# Designing a minibinder for a putative pre-16S rRNA nuclease

The target is a putative pre-16S rRNA nuclease from Candidatus Saccharibacteria, possibly one domain of the full protein.

Target sequence: MKQLERLMALDVGARRIGVAFGDNEVRLASPAKAVENDGQALAEICRLVVNHRIKTVVVGLPRNAEGLETKQSEYCRQFADDLGDAMSVNSIRDVEVVFQDESLTSVQAEAMLRRDKKHFKEQMLRDGTLDSQAAVVILTDYLGGVK

The site spans the target's E25–P31 loop, the loops and helix from S103 to K121, and helical residues from M124 to T140. The binder has 89 residues in three helices.

Starting binder: SPTKAELRQIIINHAFGMFIYKARKIKGAEKLKKAAKELMKDNLKQVRKNAKRLGFSDKEADEMIEEVGELNSEFLDFYIEELEEEEKQ

Modelled complex:
């Protein structure tokens, strides 16, 4: 029997970390509320890992037009290392952290979010859709068999 | 395991998220307006495929397609206006 394995994708930004959840059974990524990228970010992500019984964390890894890693890529790799350390300190075991190349367009979502709160923006905020769009794509690509 | 109601919402949220992402990759209001019909068609086709794979009837898929279509249309109206304002500046 195939074991149900739950996954979480992270789109690590300077101010916010986009979050998406999925699993190997339904194989569809859903957006979740973004995590503020502050001094509590790693603790909050560890809490999500435990509460959602995550087996794999997929960290988006940006690349430039030439396919090369950037300073943002280095930051994402450091964040993944720090998350691994935080999970170890919190006795979280058997959780794999992997990378997935991501699109470079995720930054624009926040600008749109700030301009109209009356109708559309409030729906988007409640669903986490605008804050976590890149994470949905990251996880979708991962689940599609791109390593 | 998710309930059928939870699966329905997963399908809708996934489809809308993918639509927003793809629409935002198109640079320029007029280019997006020209691509909108095809983006919508492809996105809603995926809703039906996912609904079928996950055990929903054609009627249930039609309801999800209607809901996703409304969300996508609202986003397009919003985002096209944003692009047009940016182009004036």
């Amino acid at each position: 029997m195939k074991q149900l394995e739950r996954l979480m994708a992270l789109d690590v930004g300077a101010r916010r970390i986009g979050v998406a959840f999925g699993d190997n059974e339904v194989r569809l990524a859903s957006p979740a509320k973004a995590v503020e990228n502050d001094g509590q970010a790693l603790a909050e992500i560890c809490r999500l890992v435990v509460n959602h019984r995550i087996k794999t964390v997929v960290v988006g890894l940006p690349r430039n037009a030439e396919g090369l890693e950037t300073k943002q890529s280095e930051y994402c790799r450091q964040f993944a290392d720090d998350l691994g350390d935080a999970m170890s300190v919190n006795s979280i075991r058997d959780v794999e952290v992997v990378f997935q190349d991501e699109s470079l367009t995720s930054v624009q979502a926040e600008a749109m979010l700030r301009r109209d709160k009356k109708h559309f923006k409030e729906q988007m905020l409640r669903d986490g859709t605008l804050d976590s769009q890149a994470a949905v794509v990251i996880l979708t690509d991962y689940l599609g068999g791109v390593k | 395991s998710p309930t059928k109601a939870e699966l329905r919402q997963i399908i809708i949220n996934h489809a809308f998220g993918m639509f927003i992402y793809k629409a935002r990759k198109i640079k320029g209001a007029e280019k997006l307006k020209k691509a909108a019909k095809e983006l919508m068609k492809d996105n809603l086709k995926q809703v039906r495929k996912n609904a079928k794979r996950l055990g929903f009837s054609d009627k249930e898929a039609d309801e999800m397609i209607e809901e996703v279509g409304e969300l996508n249309s609202e986003f397009l109206d919003f985002y096209i206006e944003e692009l047009e304002e940016e182009e004036k500046q």

All structures and outcomes here are a model's estimates, not measurements. Substitutions are always in the binder, and each design is compared with the baseline, the best design so far.

## Design 1

E74, in helix 3, rests against target F120. What does E74D do?

Prediction: Modelled binding is essentially unchanged, so the baseline stays. D74 still reaches F120, though binder F16 no longer does. The shorter acid appears to be tolerated.

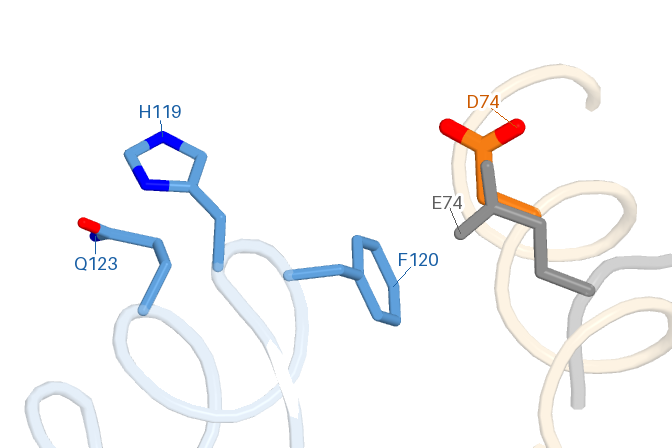
E74D near target H119, F120 and Q123, with the old side chain gray, the new one orange and target residues blue. Here and below, any dashes link polar atoms that lie close in one sampled model; some don't hold up in repeat predictions, and the text doesn't count them.

## Design 2

H14, in helix 1, contacts target L28 and hydrogen-bonds to the A29 backbone. How does H14L fare?

Prediction: It is predicted to weaken binding greatly, leaving no reliable pose, and is dropped. Leucine's side chain cannot hydrogen-bond, which suggests that histidine helps anchor the binder to this loop.

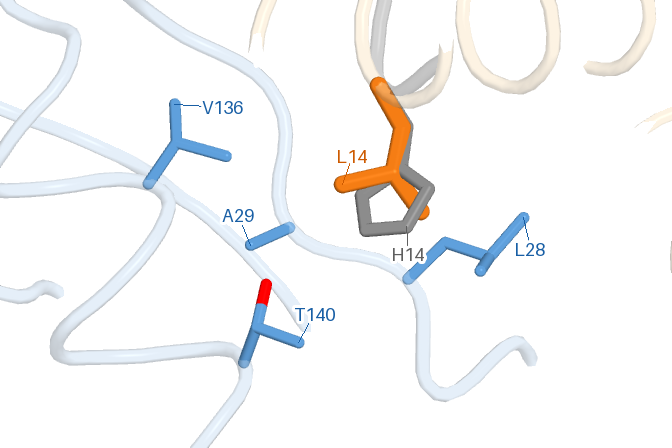
H14L overlaid on the baseline pose, near target L28, A29, V136 and T140.

## Design 3

In helix 1, L7 touches target V26, and R24 lies against target A109 and M112. What follows from L7F with R24Y?

Prediction: The pair underperforms badly in silico and is discarded. The model cannot place the binder with confidence. Either rigid ring might fit poorly where a more flexible side chain sat.

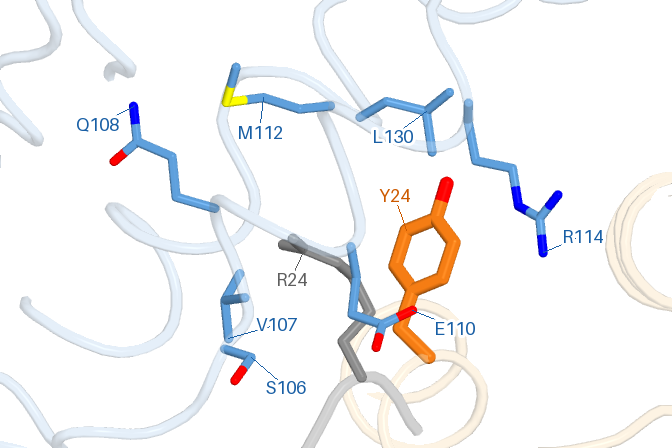
R24Y near target S106, E110, M112 and L130.

## Design 4

H14 holds target L28 and A29, L54 in helix 2 touches target V26, and F78 in helix 3 meets target M112, D116 and F120. What happens with H14E, L54N and F78I?

Prediction: Computed binding weakens sharply, the pose becomes uncertain, and the baseline stands. Losing histidine is a plausible cause, given design 2, but the other substitutions may contribute.

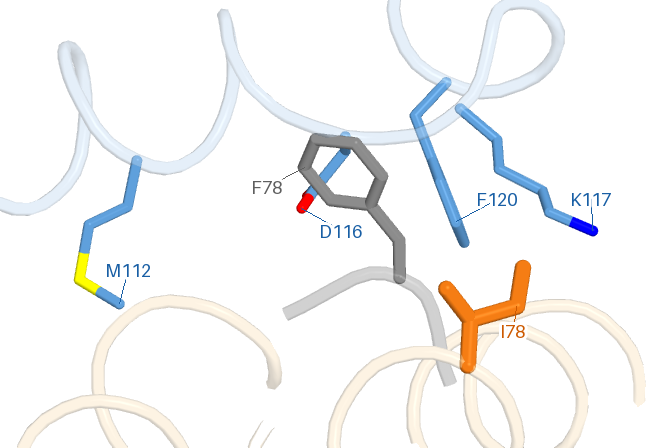
F78I near target M112, D116, K117 and F120.

## Design 5

L7 touches target V26, while R53 in helix 2 hydrogen-bonds to that valine's backbone. What is the effect of L7Y with R53F?

Prediction: This design falls far below the baseline in silico, with no dependable pose, and is set aside. Phenylalanine cannot replace arginine's hydrogen bond, and tyrosine may crowd V26.

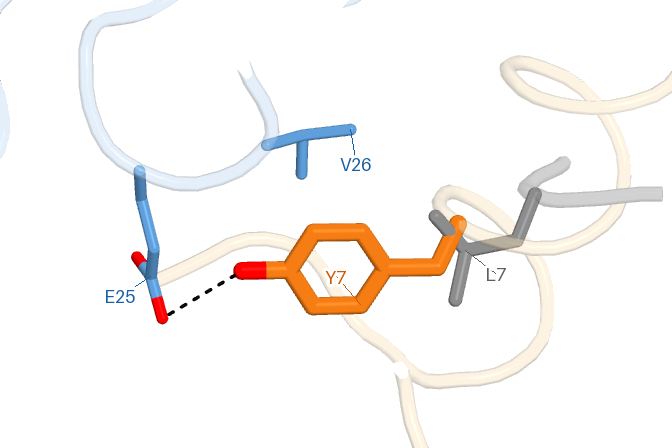
L7Y near target E25 and V26.

## Design 6

H14 contacts target L28 and A29, and Y79 in helix 3 leans on target M112. How does H14L with Y79V compare?

Prediction: Binding is expected to weaken greatly, and no clear pose emerges. The baseline is kept. H14L alone does the same, so little can be learned about Y79V.

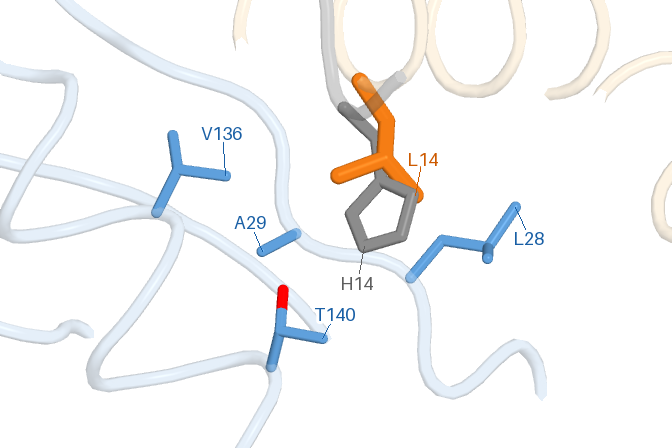
H14L near target L28, A29, V136 and T140.

## Design 7

In helix 2, N50 touches target L28 and R53 bonds to the target's V26 backbone. In helix 3, F75 contacts target M112 and F120. What do N50Q, R53I and F75Y do?

Prediction: They underperform severely in silico and are dropped. With the placement uncertain, causes are guesses: isoleucine forfeits a hydrogen bond, and tyrosine brings a hydroxyl to a nonpolar patch.

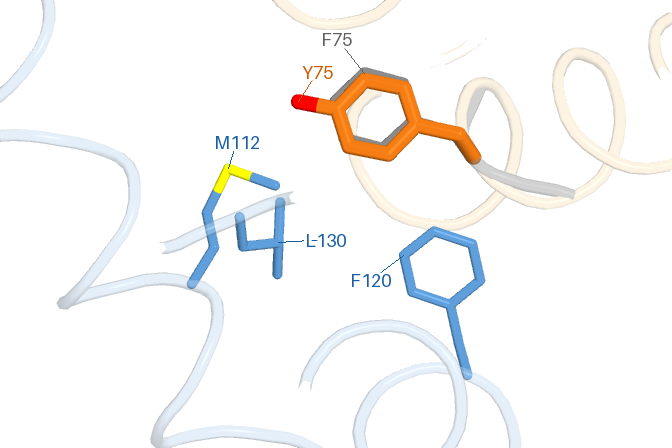
F75Y overlaid on the baseline pose, near target M112, F120 and L130.

## Design 8

L54 sits against target V26, and E82 in helix 3 forms a salt bridge with target R115. What comes of L54E with E82D?

Prediction: The pair is predicted to weaken binding greatly and yields no trustworthy pose, so the baseline remains. A charge beside nonpolar V26 may be costly, or aspartate may be too short for R115.

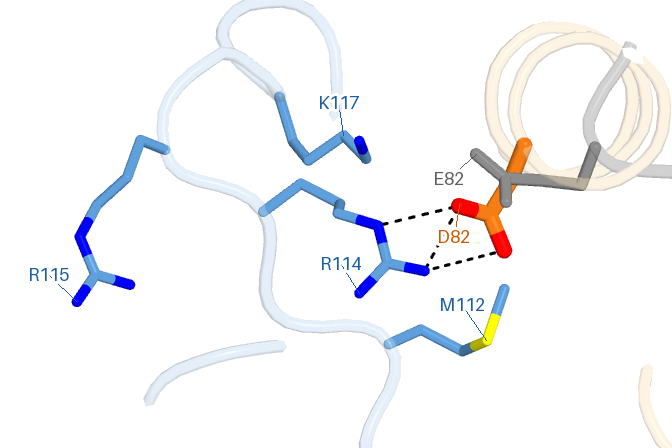
E82D near target M112, R114, R115 and K117.

## Design 9

K25, in helix 1, hydrogen-bonds to target S103. What does K25R do?

Prediction: It is predicted to strengthen binding and becomes the baseline. R25 only grazes target T105 and S106, while binder I20 gains contact with target T129. Binder Y21 loses its hydrogen bond to S103, and E82 its salt bridge to R115. Arginine evidently suits this position, though the contacts do not explain why.

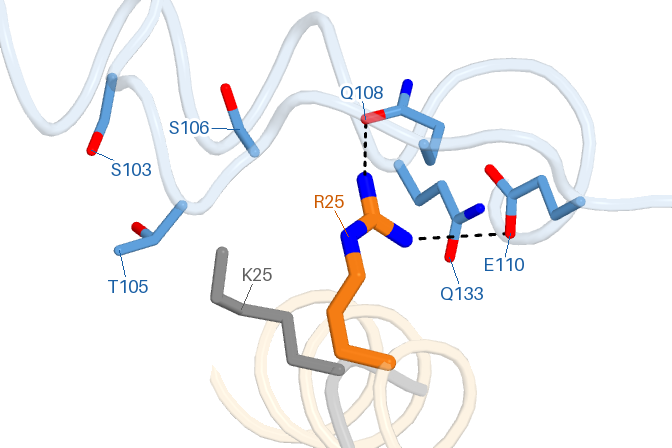
K25R near target S103, T105, S106 and Q133.

## Design 10

L7 touches target V26. In helix 3, E82 contacts target R114 and R115, bonding to the latter's backbone, and E85 forms a salt bridge with R115. How do L7N, E82Y and E85D fare?

Prediction: They underperform in silico and are not kept. D85 preserves the salt bridge, but Y82 touches R115 without the hydrogen bond. N7 only brushes V26, and binder L54 loses it. New contacts from binder S1 and P2 to target E25 and V26 apparently do not compensate.

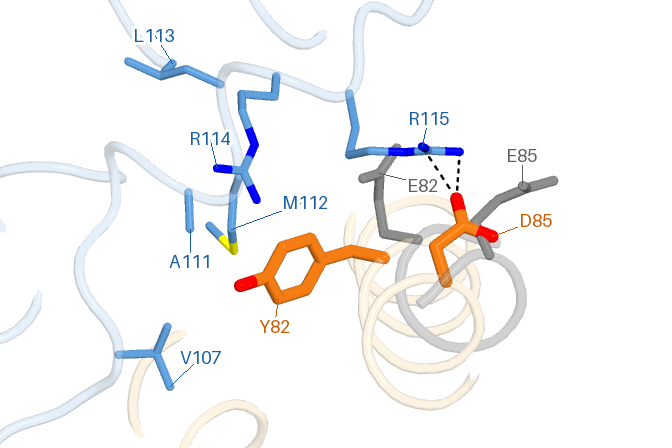
E82Y and E85D near target M112, L113, R114 and R115.

## Design 11

Y21, in helix 1, touches target V137 and makes a backbone hydrogen bond to target Q133. F78 contacts target R114, R115, K117 and F120. What happens with Y21F and F78M?

Prediction: The pair outperforms the baseline in silico and replaces it. The pose shifts, with F21 against target Q133, A134 and V137, and M78 against F120 and Q123. Binder E81 loses a salt bridge to K117, among other lost contacts. Better nonpolar fit may explain the gain, but neither substitution can be credited alone.

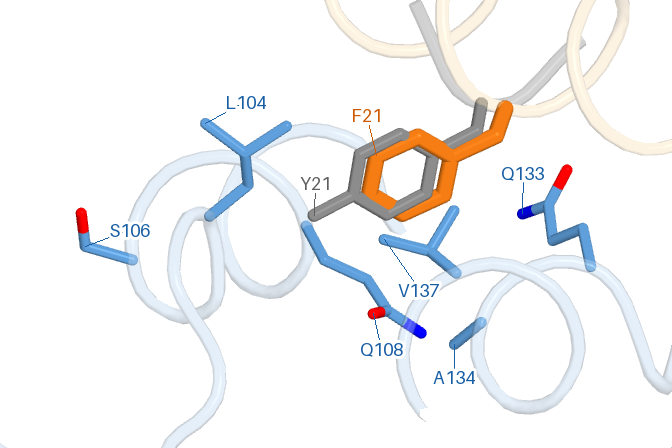
Y21F near target Q133, A134 and V137.

## Design 12

F21 lies against target Q133, A134 and V137, and R25 lightly touches target T105. What follows from the reversions F21Y and R25K?

Prediction: Modelled binding weakens, and the baseline holds. Both positions keep their partners, but the pose shifts and binder R24 loses target L113. Design 9 makes the return to lysine a suspect, without proving it responsible.

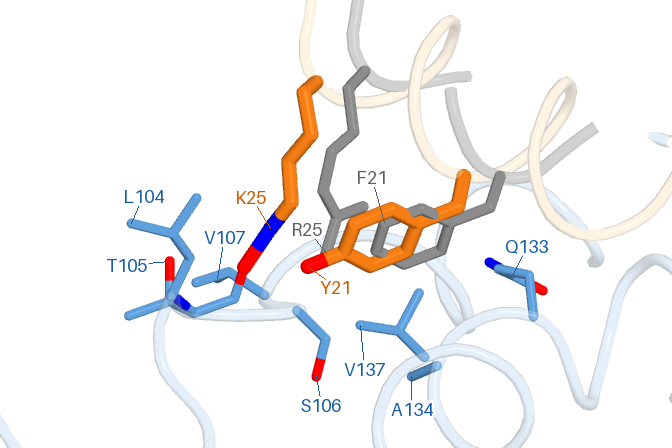
F21Y and R25K near target T105, Q133, A134 and V137.

## Design 13

K27, in a binder loop, has no consistent target contact, and E74 now hydrogen-bonds to target Q123. What do K27L and E74A do?

Prediction: The design underperforms in silico and is dropped. L27 also lacks a steady partner, and A74 touches target F120 instead of bonding to Q123. Binder M78 and E82 gain contacts, while R24 loses target L113. Removing the acid may cost a useful polar interaction.

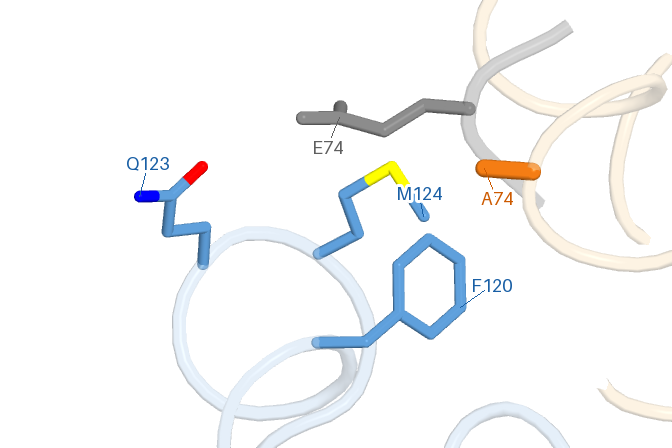
E74A near target F120, Q123 and M124.

## Design 14

I20, in helix 1, contacts target T129 and Q133. R53 bonds to the target's V26 backbone, and E81 in helix 3 has no steady partner. How do I20T, R53M and E81A compare?

Prediction: A large loss of binding is predicted, with the pose unresolved, and the baseline stays. Threonine offers less nonpolar surface and methionine cannot donate arginine's hydrogen bond, so either could matter.

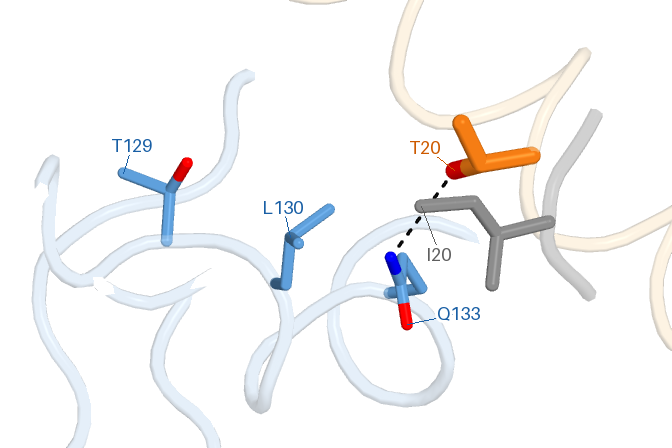
I20T near target T129, L130 and Q133.

## Design 15

I10, in helix 1, rests on target L28, and E82 skims target D116 and F120. What is the effect of I10M with E82N?

Prediction: The pair underperforms greatly in silico and is discarded. M10 touches target V26 and makes a backbone hydrogen bond to S30, while N82 grazes target R115. Binder positions 10 and 50 both lose L28, suggesting that covering this leucine matters.

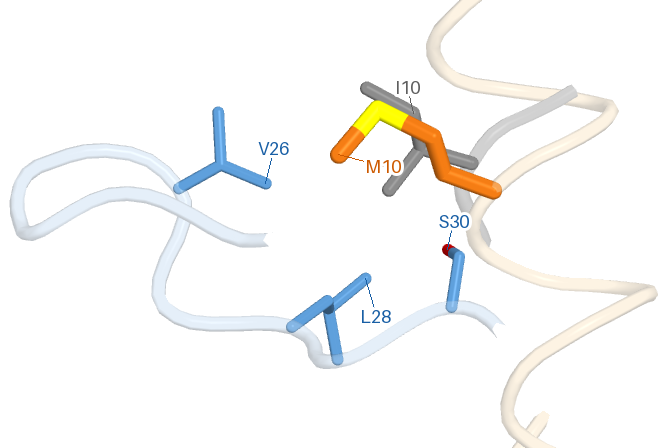
I10M near target V26, L28 and S30.

## Design 16

L54 touches target V26, E74 bonds to target Q123, and E81 has no stable contact. What comes of L54D, E74R and E81R?

Prediction: Expected binding weakens sharply, no convincing pose is found, and the baseline remains. Aspartate may suit V26 poorly, and the arginines may be repelled by target lysines such as K117 and K121.

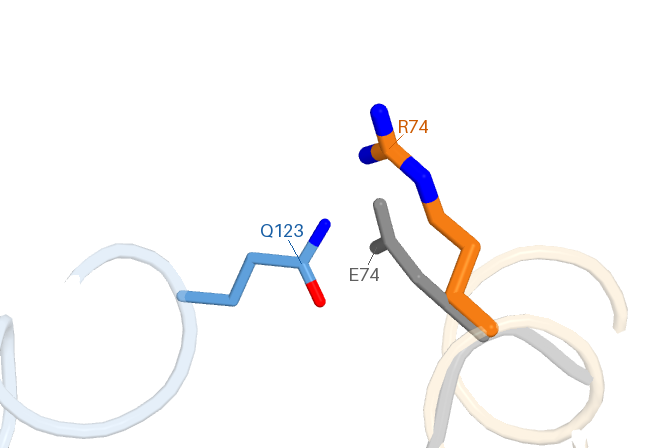
E74R overlaid on the baseline pose, near target Q123.

## Design 17

G17, in helix 1, grazes target T129 and Q133. F21 contacts target Q133, A134 and V137, and E86 in helix 3 has no steady partner. What do G17A, F21Y and E86L do?

Prediction: They are predicted to strengthen binding greatly and form the new baseline. In a shifted pose, A17 nestles against target P31, Q133 and V136. Y21 keeps its neighbors and adds a backbone hydrogen bond to Q133, and L86 brushes target M112. Binder R24 now touches target A109 and bonds to its backbone. Alanine plausibly fills a gap and steadies the helix, though its effect is not isolated.

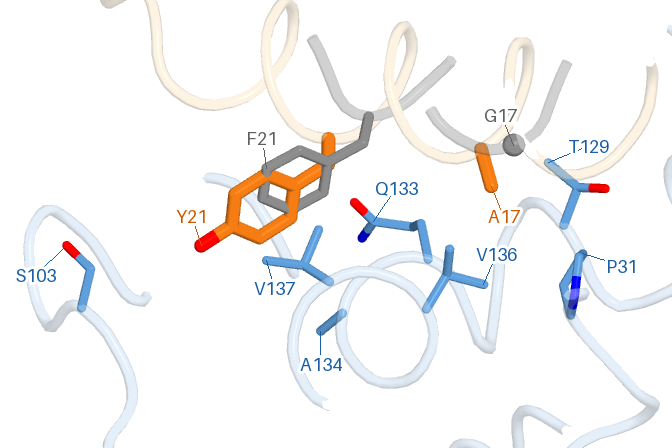
F21Y and G17A near target P31, Q133, A134, V136 and V137.

## Design 18

N13, in helix 1, touches target P31, and R53 bonds to the target's V26 backbone. How does N13Y with R53Y fare?

Prediction: It underperforms in silico and is not kept. Y13 contacts target P31 and D127, but Y53 merely skims target E25, V26 and R27. Binder E74 and F75 gain contacts, while M18 loses target V136. The missing hydrogen bond is a likely contributor.

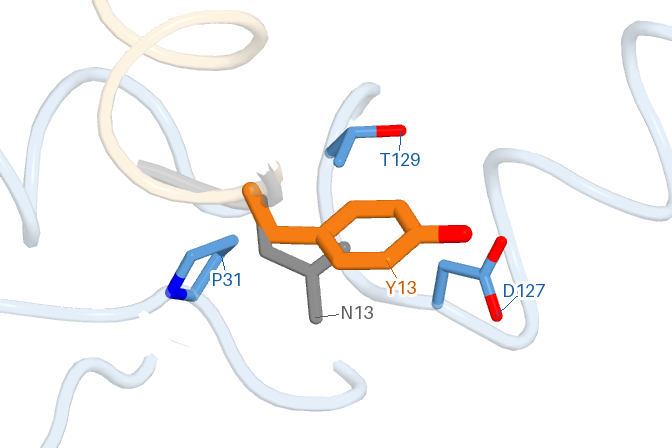
N13Y and its target neighbors P31, D127 and T129.

## What this target wants

Design 17 is the best overall. It carries G17A, K25R, F78M and E86L, far outperforms the starting binder in silico, and has a confidently predicted interface.

Final binder: SPTKAELRQIIINHAFAMFIYKARRIKGAEKLKKAAKELMKDNLKQVRKNAKRLGFSDKEADEMIEEVGELNSEFLDMYIEELEELEKQ

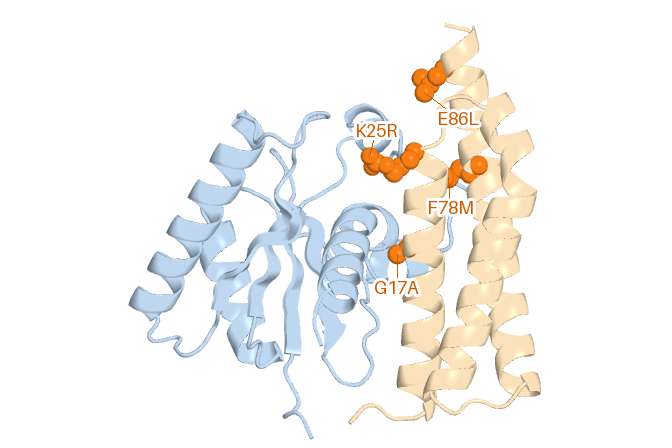
The final complex, with the target pale blue, the binder pale orange and side chains that differ from the start as orange spheres.

At the target's V26–P31 loop, the predictions favor aliphatic binder residues L7, I10 and L54 over V26 and L28, with N50 and N13 alongside. Binder H14 and R53 supply hydrogen bonds to the loop's backbone.

Along the target's T129–T140 stretch, they favor a small alanine at binder position 17, flanked by nonpolar F16, M18 and I20, and an aromatic ring at 21. Both tyrosine and phenylalanine appear there in improved designs. Binder arginines 24 and 25 hydrogen-bond to the target's A109 backbone and T105, respectively.

In helix 3, the favored design sets nonpolar L71 against target M124, F75 and M78 against F120, and L83 against M112. An acid seems to suit binder position 74, which forms a salt bridge with target K121.

The predictions argue against replacing binder H14 or R53, putting aromatic or polar residues at 7, and putting polar or charged residues at 54. Only H14L is tested alone, so the other cautions rest on combined substitutions and are less certain.